# Fitting a nanobody to a type III effector

How does a binder cover an oily patch that is surrounded by charge? This site on a type III effector from Pseudomonadota, possibly one domain of the protein, mixes leucine, phenylalanine and methionine with acidic and basic side chains. Burying the first group is generally favorable, while burying the second means replacing the water around it.

The target sequence is: MSSSVETLLFALNLMPEVVAFEQVQAVIEEHYDYTPTRFTNGSGDDMVVNEAGTNEGSCKIFAFAKLHKLTDEQTLACFGHFFRDHVLSNPEGDDHANIRTFMRHSLADVHFDGDALKPKAG

The starting nanobody is: QWQLVESGGGLVQAGGSLRLSCTASGFTISNRYVGWYRQTAGNEREWVAFIGTSGGTLYADSVKGRFTISRDNAKNTVYLQMNSLKPEDTAVYYCAAAITPRPGSFHWGQGTPVTVSS

Co-folded model of the target and the binder:
């Protein structure tokens, strides 16, 4: 029987357009212990610094993406309607800074000060 | 300087096909997210298709199954193959790329007009 993590990973590979932000957050909450953690996204003058306890949706998604070695596109798909409806529909916008900066860089340019997600004990 | 140039637009009968090209100069398109957008008079630009750095693609519901976005990195070009065209596909088509160093903005081409007649 596949876990909800395995089901989500399968959807990200085959039908990323149906993945919902709330689905990803629920899967993470079900299977991982979250610790608010500082992380940076992007590099140079374009870098977004996220203090521990801020932008927690992005924190969880980027940590999940690193743990599962998602592609950049799969990572973006985890943002669901925030990526597809808000960012893609308004390319000149300044909202969703973490998504917009991520698009100019990559998952390799996301750095955590510690482990934001740890698998729950079995 | 950075430039995106669209081409391949024109007049086509409903049911026909066109291939749009978006060629970059001044920067390499292979490590960029590229989108196609379209705009009719008096309306905001509508997102159509998107291709990521690893080749993943997304499509607006209105074009899914009819349009295909692809990338040829050797030619520094992104394509939009448009099949089974409908009159409602009539628009000016723009390509756009998210590029550094302009945080928060896409770099746009000048657009290529497409007219689909019934």
């Amino acid at each position: 029987m596949s876990s909800s993590v395995e089901t989500l990973l399968f959807a990200l590979n085959l039908m990323p357009e149906v993945v919902a932000f709330e689905q990803v957050q629920a899967v993470i909450e079900e299977h991982y212990d979250y610790t608010p953690t500082r992380f940076t996204n992007g590099s140079g003058d374009d870098m977004v610094v996220n203090e521990a306890g801020t932008n927690e949706g992005s924190c969880k998604i980027f940590a999940f993406a690193k743990l599962h070695k998602l592609t950049d596109e799969q990572t973006l798909a985890c943002f669901g309607h925030f990526f597809r409806d808000h960012v893609l529909s308004n390319p000149e916008g300044d909202d969703h800074a973490n998504i917009r900066t991520f698009m100019r860089h990559s998952l390799a340019d996301v750095h955590f000060d510690g482990d934001a997600l740890k698998p729950k004990a079995g | 300087q950075w430039q995106l140039v669209e081409s391949g637009g024109g007049l086509v009968q409903a049911g026909g096909s066109l291939r749009l090209s978006c060629t970059a100069s001044g920067f390499t398109i292979s490590n960029r997210y590229v989108g196609w957008y379209r705009q009719t008079a008096g309306n905001e630009r509508e997102w159509v298709a998107f291709i990521g750095t690893s080749g993943g693609t997304l499509y607006a519901d209105s074009v899914k199954g009819r349009f295909t976005i692809s990338r040829d990195n050797a030619k520094n070009t992104v394509y939009l193959q448009m099949n089974s065209l409908k009159p409602e596909d009539t628009a000016v088509y723009y390509c756009a790329a998210a590029i550094t160093p302009r945080p928060g903005s896409f770099h746009w081409g000048q657009g290529t007009p497409v007219t689909v007649s019934s």

Every structure and outcome here is a computer prediction, with no laboratory measurement behind it.

Initially, the binder's Tyr33, Tyr37, Trp47 and Phe50 cover a patch made of the target's Leu76, Phe83, Leu88 and Met103. The binder's second binding loop, CDR2, meets target Glu73, and its third, CDR3, reaches target Pro91. All changes are in the binder, and each variant builds on the best design so far.

## The CDR2 and CDR3 surfaces

What happens with p.Phe50Arg and p.Gly104Tyr together? Binder Phe50 rests against the target's Phe83, Leu88 and Met103, while Gly104 in CDR3 only grazes target Pro91, Glu92, Gly93 and Arg104.

Predicted binding is weaker, and no reliable pose emerges. A charge on the oily patch may be costly, but so may the added bulk in CDR3.

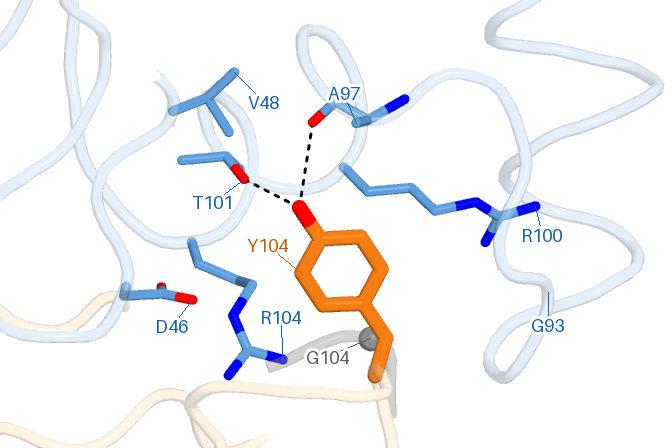
The p.Gly104Tyr change near target Gly93, Arg100 and Arg104, with the old side chain gray, the new one orange and target residues blue. These views use one predicted model apiece and draw its polar contacts as dashes; the text follows the consensus of the predictions, so the two can differ.

How does p.Gly56Gln fare alongside p.Arg102Glu? Gly56 in CDR2 brushes target Glu73, and Arg102 in CDR3 hardly reaches target Arg104.

This variant scores below the starting design. It has no dependable placement on the target, so contacts cannot explain the loss.

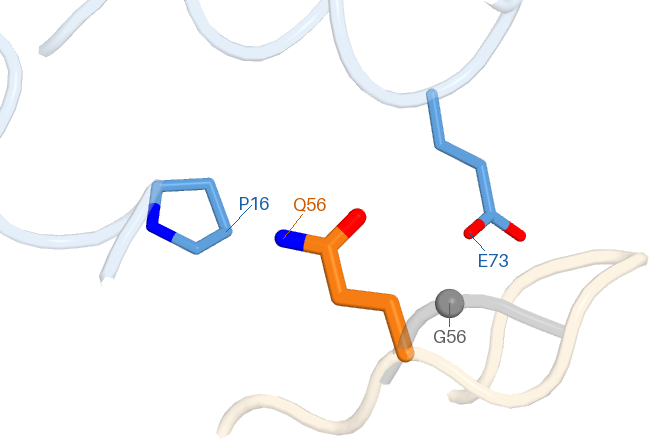
The p.Gly56Gln change with target Pro16 and Glu73.

What about two asparagines, p.Ser54Asn and p.Gly104Asn? Ser54 in CDR2 hydrogen-bonds to target Glu73 through both backbone and side chain, while binder Gly104 makes only glancing contacts.

Predicted binding is far weaker, with no settled pose, and the starting design stays. Asparagine could disturb the serine's bonds or restrict a turn that needs glycine, and the pair cannot separate these possibilities.

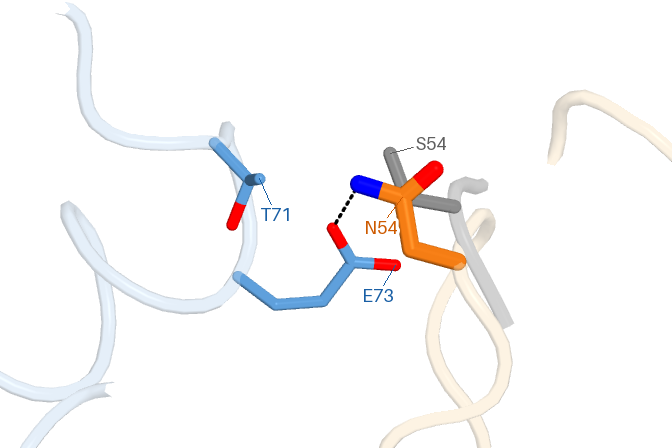
The p.Ser54Asn change beside target Thr71 and Glu73.

What comes of combining p.Phe50Tyr with p.Ala98Ile? Binder Phe50 lies on the oily patch, and Ala98 in CDR3 scarcely meets target Arg104.

The variant is expected to be a much stronger binder, and both changes carry forward. Tyr50 keeps contact with target Phe83 and Leu88, and Ile98 also reaches that leucine. Binder Ile99 now leans on target Met103 and Arg104, and binder Phe106 on target Glu92, although some contacts go, including the salt bridge from binder Lys64 to target Glu17. Fuller CDR3 packing is a plausible reason, but the gain belongs to the pair.

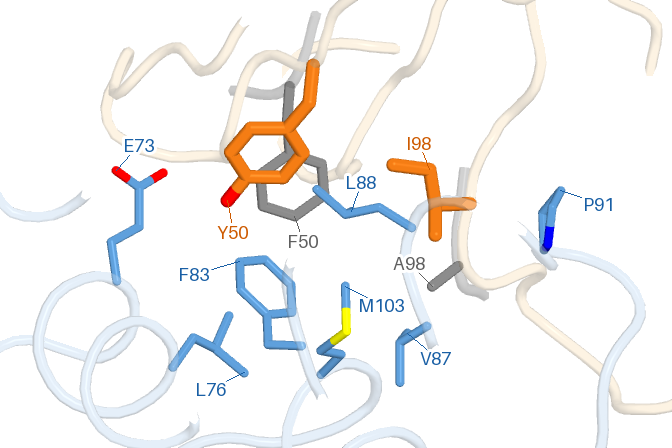
The p.Phe50Tyr and p.Ala98Ile changes among target Phe83, Leu88, Pro91 and Met103.

What does p.Gly52Val do? Gly52 in CDR2 sits just within reach of target Glu73.

It scores far below the best design so far and yields no trustworthy pose. The loop may have no room for a side chain here, or may need a backbone shape that glycine adopts most easily.

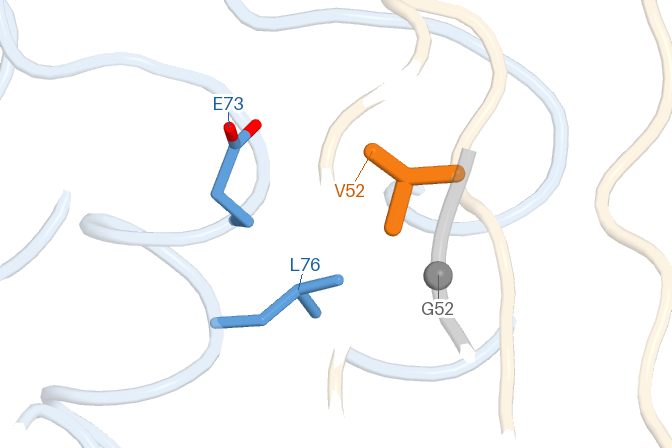
The p.Gly52Val change near target Glu73 and Leu76.

## The flanks at binder positions 58 and 106

How does the interface respond to p.Ile98Ala with p.Phe106Arg? In CDR3, Ile98 touches target Leu88, and Phe106 lies across target Pro91 and Glu92.

Predicted binding is much weaker, and the binder's position becomes uncertain. Two hydrophobic side chains are removed at once, so either change could be responsible.

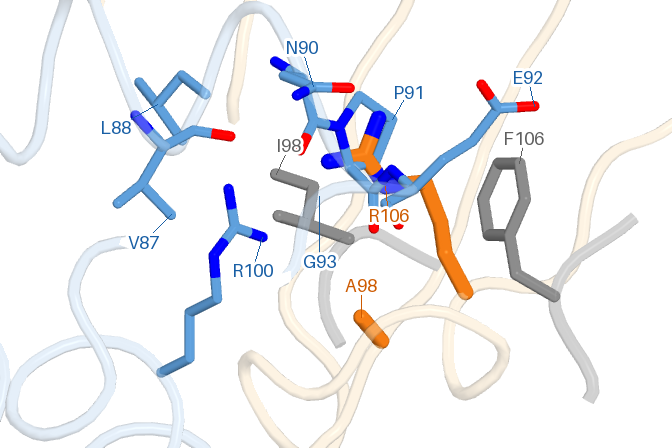
The p.Ile98Ala and p.Phe106Arg variant laid onto the earlier design's pose, near target Leu88, Pro91 and Glu92.

What follows from p.Leu58Lys? In the best design so far, Leu58 of CDR2 rests against target Arg84.

This is expected to be a weaker binder. Lys58 forms a salt bridge with target Asp85, but in a different pose. A positive charge may sit poorly beside the target's arginine, and the new bridge apparently fails to make up for the rearrangement.

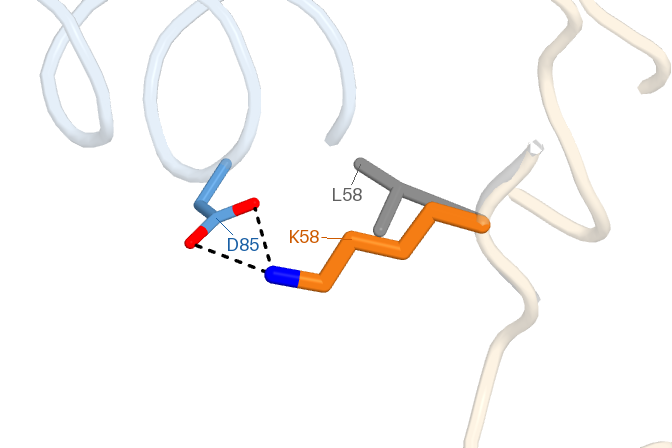
The p.Leu58Lys change with target Asp85, the old binder laid onto the new pose.

What if p.Phe106Met swaps a ring for a flexible chain? The binder's ring covers target Pro91 and Glu92.

The variant scores below the best design so far. Met106 touches the same two residues, but binder Ile99 loses its hold on target Met103 and Arg104. The cost may therefore lie elsewhere in CDR3.

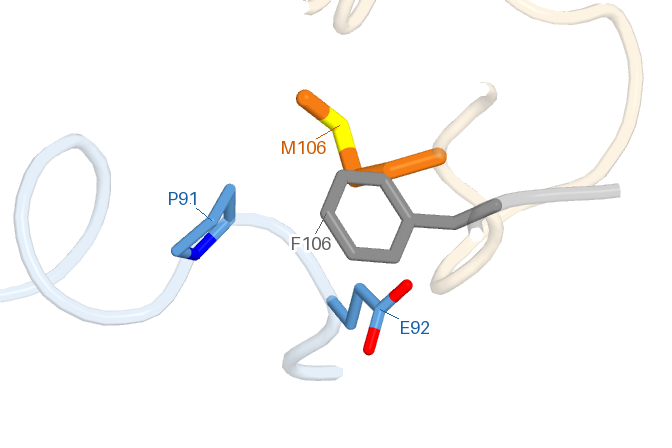
The p.Phe106Met change against target Pro91 and Glu92.

Where do p.Ser54Thr and p.Leu58Gly lead? Binder Ser54 contacts target Glu73 and bonds to it through the backbone, while binder Leu58 meets target Arg84.

Predicted binding is weaker. Neither new residue keeps a steady contact, the pose shifts, and CDR3 loses packing against target Met103, Arg104 and Glu92. One or both of the old side chains probably help seat the binder.

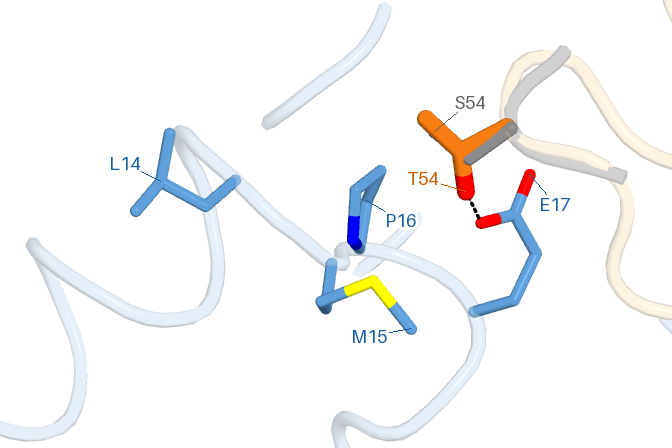
The p.Ser54Thr change near target Leu14, Met15, Pro16 and Glu17, the old binder laid onto the new pose.

How does p.Phe106Leu compare? It puts a branched side chain where the binder's ring meets target Pro91 and Glu92.

Predicted binding is about the same, and phenylalanine stays. Leu106 keeps both contacts, while binder Ile99 loses only target Met103. An aromatic ring seems unnecessary here.

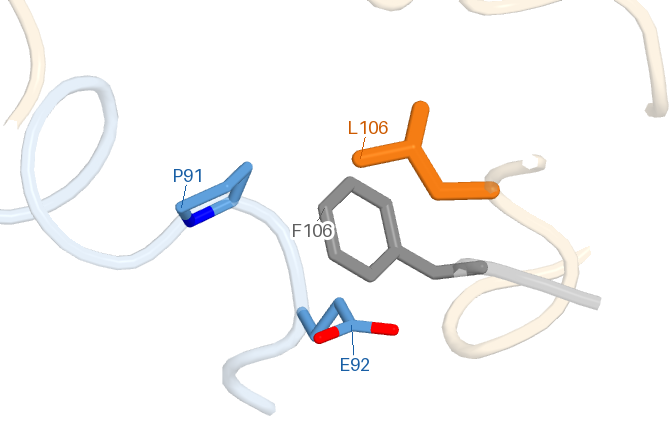
The p.Phe106Leu change beside target Pro91 and Glu92.

## CDR2 and the acidic edge

What is the effect of p.Gly56Thr? In the best design so far, binder Gly56 makes a backbone hydrogen bond to target Glu73.

Predicted binding is stronger, and the change is kept. Thr56 hydrogen-bonds to target Glu73 and binder Ser54 regains a bond to it, although binder Thr53 loses its backbone bond there and binder Trp108 loses packing against target Glu92. Small hydroxyl side chains are good partners for a carboxylate, which likely explains the gain.

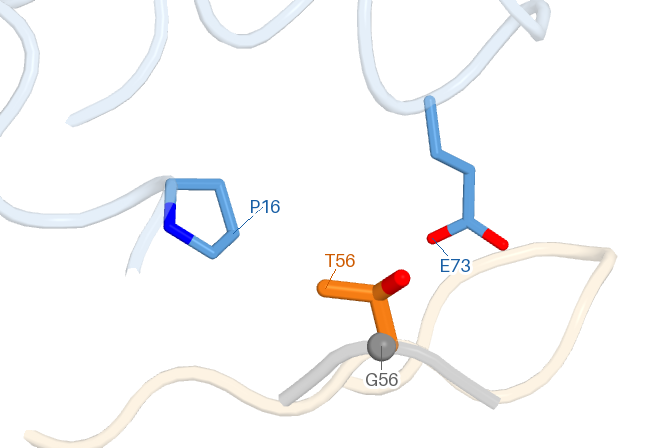
The p.Gly56Thr change with target Pro16 and Glu73.

How does the loop take p.Gly52His? Binder Gly52 still makes only faint contact with target Glu73.

The variant is expected to be a far weaker binder and cannot be placed reliably. Histidine and valine differ greatly yet fare alike, suggesting that glycine's small size or backbone freedom is what matters.

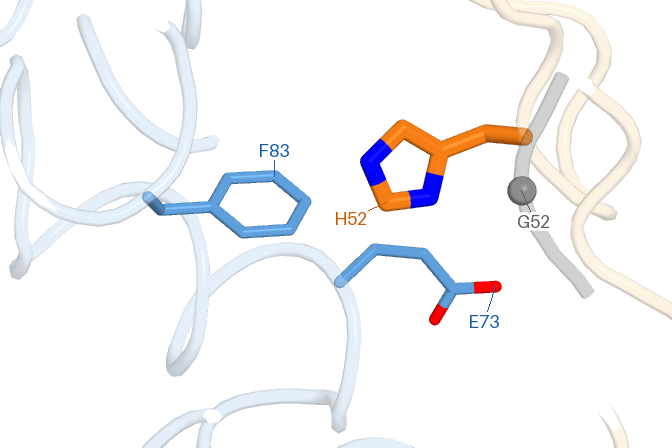
The p.Gly52His change near target Glu73 and Phe83.

What happens next door with p.Thr53Lys? Binder Thr53 now only skims target Glu73.

This variant scores above the best design so far and replaces it. Lys53 lies against target Asp72, forms a salt bridge with it, and bonds through its backbone to target Glu73. Binder Ile98 also picks up target Pro91. The likely benefit is a positive charge on a chain long enough to reach a second acidic residue.

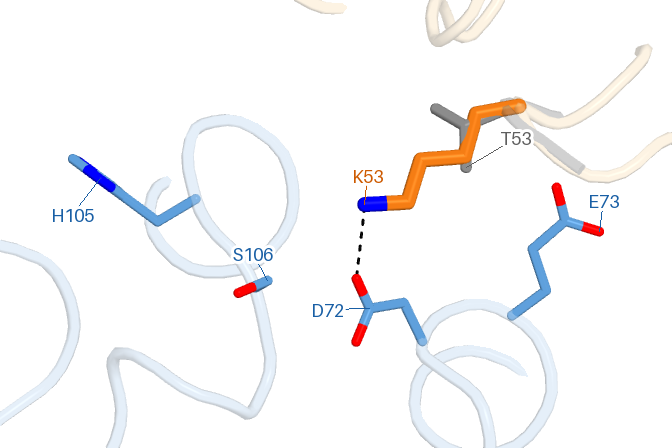
The p.Thr53Lys change among target Asp72, Glu73, His105 and Ser106.

## The oily patch and the neighboring loop

What does lysine do in p.Tyr50Lys? Binder Tyr50 covers target Phe83 and Leu88.

Predicted binding is far weaker. Lys50 still touches both and adds a salt bridge to target Glu73, but binder Thr56 loses its hydrogen bonds to that glutamate and binder Ser54 its packing. The lysine probably pays for burying a charge while displacing the glutamate's existing partners.

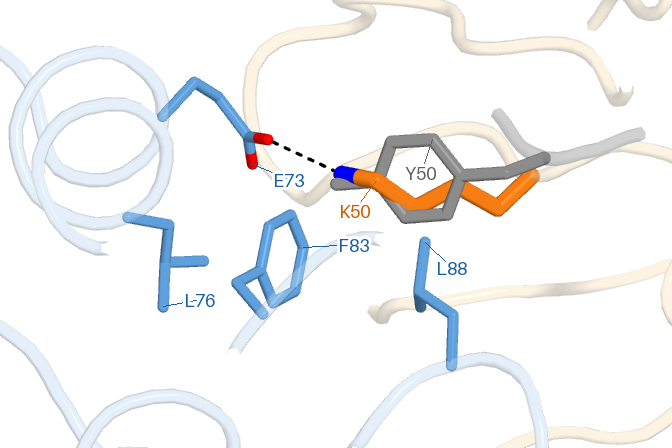
The p.Tyr50Lys change with target Glu73, Leu76, Phe83 and Leu88.

What if p.Tyr50Phe removes just the hydroxyl from the ring lying on target Phe83 and Leu88?

The variant scores about level with the best design so far, so tyrosine remains. Phe50 keeps both contacts, with some reshuffling nearby. The ring seems to matter more than the hydroxyl, which hints that Ile98 drove the earlier paired gain, though the surrounding sequence has since changed.

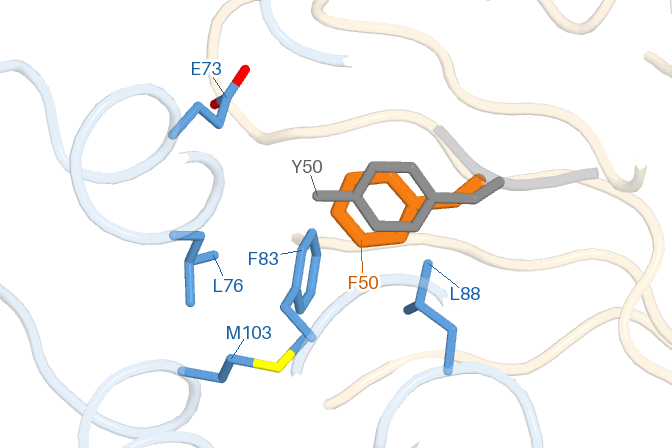
The p.Tyr50Phe change over target Leu76, Phe83, Leu88 and Met103.

And what does a negative charge do, with p.Tyr50Glu replacing the ring on target Phe83 and Leu88?

It is expected to give a weaker binder. Glu50 hardly touches those residues or target Met103. Charges of both signs now compare poorly with aromatic rings, as would be expected against a hydrophobic surface.

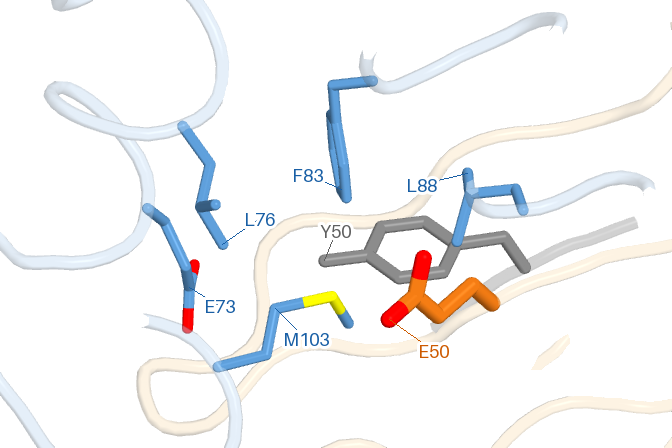
The p.Tyr50Glu change near target Glu73, Phe83, Leu88 and Met103.

How does p.Phe106Arg behave on its own? Binder Phe106 still lies across target Pro91 and Glu92.

Predicted binding is essentially unchanged, and the change is not kept. Arg106 hydrogen-bonds to the backbone of target Pro91 and forms a salt bridge with target Glu92, perhaps offsetting the lost ring. This points to removal of Ile98 as the problem when the two changes came together, although CDR2 differed then.

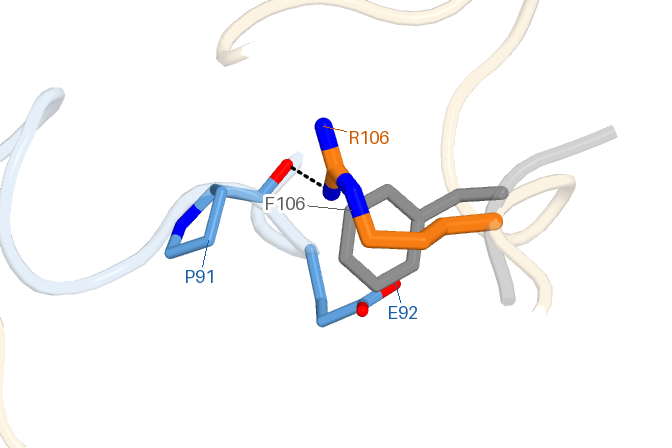
The p.Phe106Arg change beside target Pro91 and Glu92.

## The whole interface

The best design overall carries p.Phe50Tyr, p.Thr53Lys, p.Gly56Thr and p.Ala98Ile. Its predicted binding is far stronger than that of the starting design, and its interface is modelled with confidence.

Its sequence is: QWQLVESGGGLVQAGGSLRLSCTASGFTISNRYVGWYRQTAGNEREWVAYIGKSGTTLYADSVKGRFTISRDNAKNTVYLQMNSLKPEDTAVYYCAAIITPRPGSFHWGQGTPVTVSS

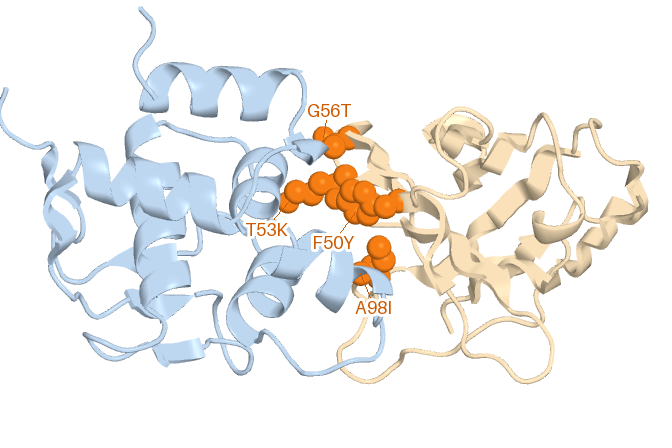
The whole final complex, with the target pale blue, the binder pale orange and side chains that differ from the start as orange spheres.

The predictions favor a hydrophobic center. An aromatic ring at binder position 50, tyrosine or phenylalanine, covers target Phe83 and Leu88, supported by the binder's untested Tyr33, Tyr37 and Trp47. In CDR3, isoleucines at 98 and 99 spread the packing from target Pro91 to Arg100, Met103 and Arg104. Binder position 106, which shares target Pro91 and Glu92 with binder Trp108, is more tolerant: phenylalanine, leucine and arginine fare similarly, though methionine scores below phenylalanine.

At the acidic edge, the predictions favor the binder's small polar Ser54 and Thr56 around target Glu73, and its Lys53 against target Asp72. They also favor keeping glycine at binder position 52 and leucine at 58. They argue against bulk at 52, either charge at 50, and new salt bridges that come at the price of the existing pose or hydrogen bonds.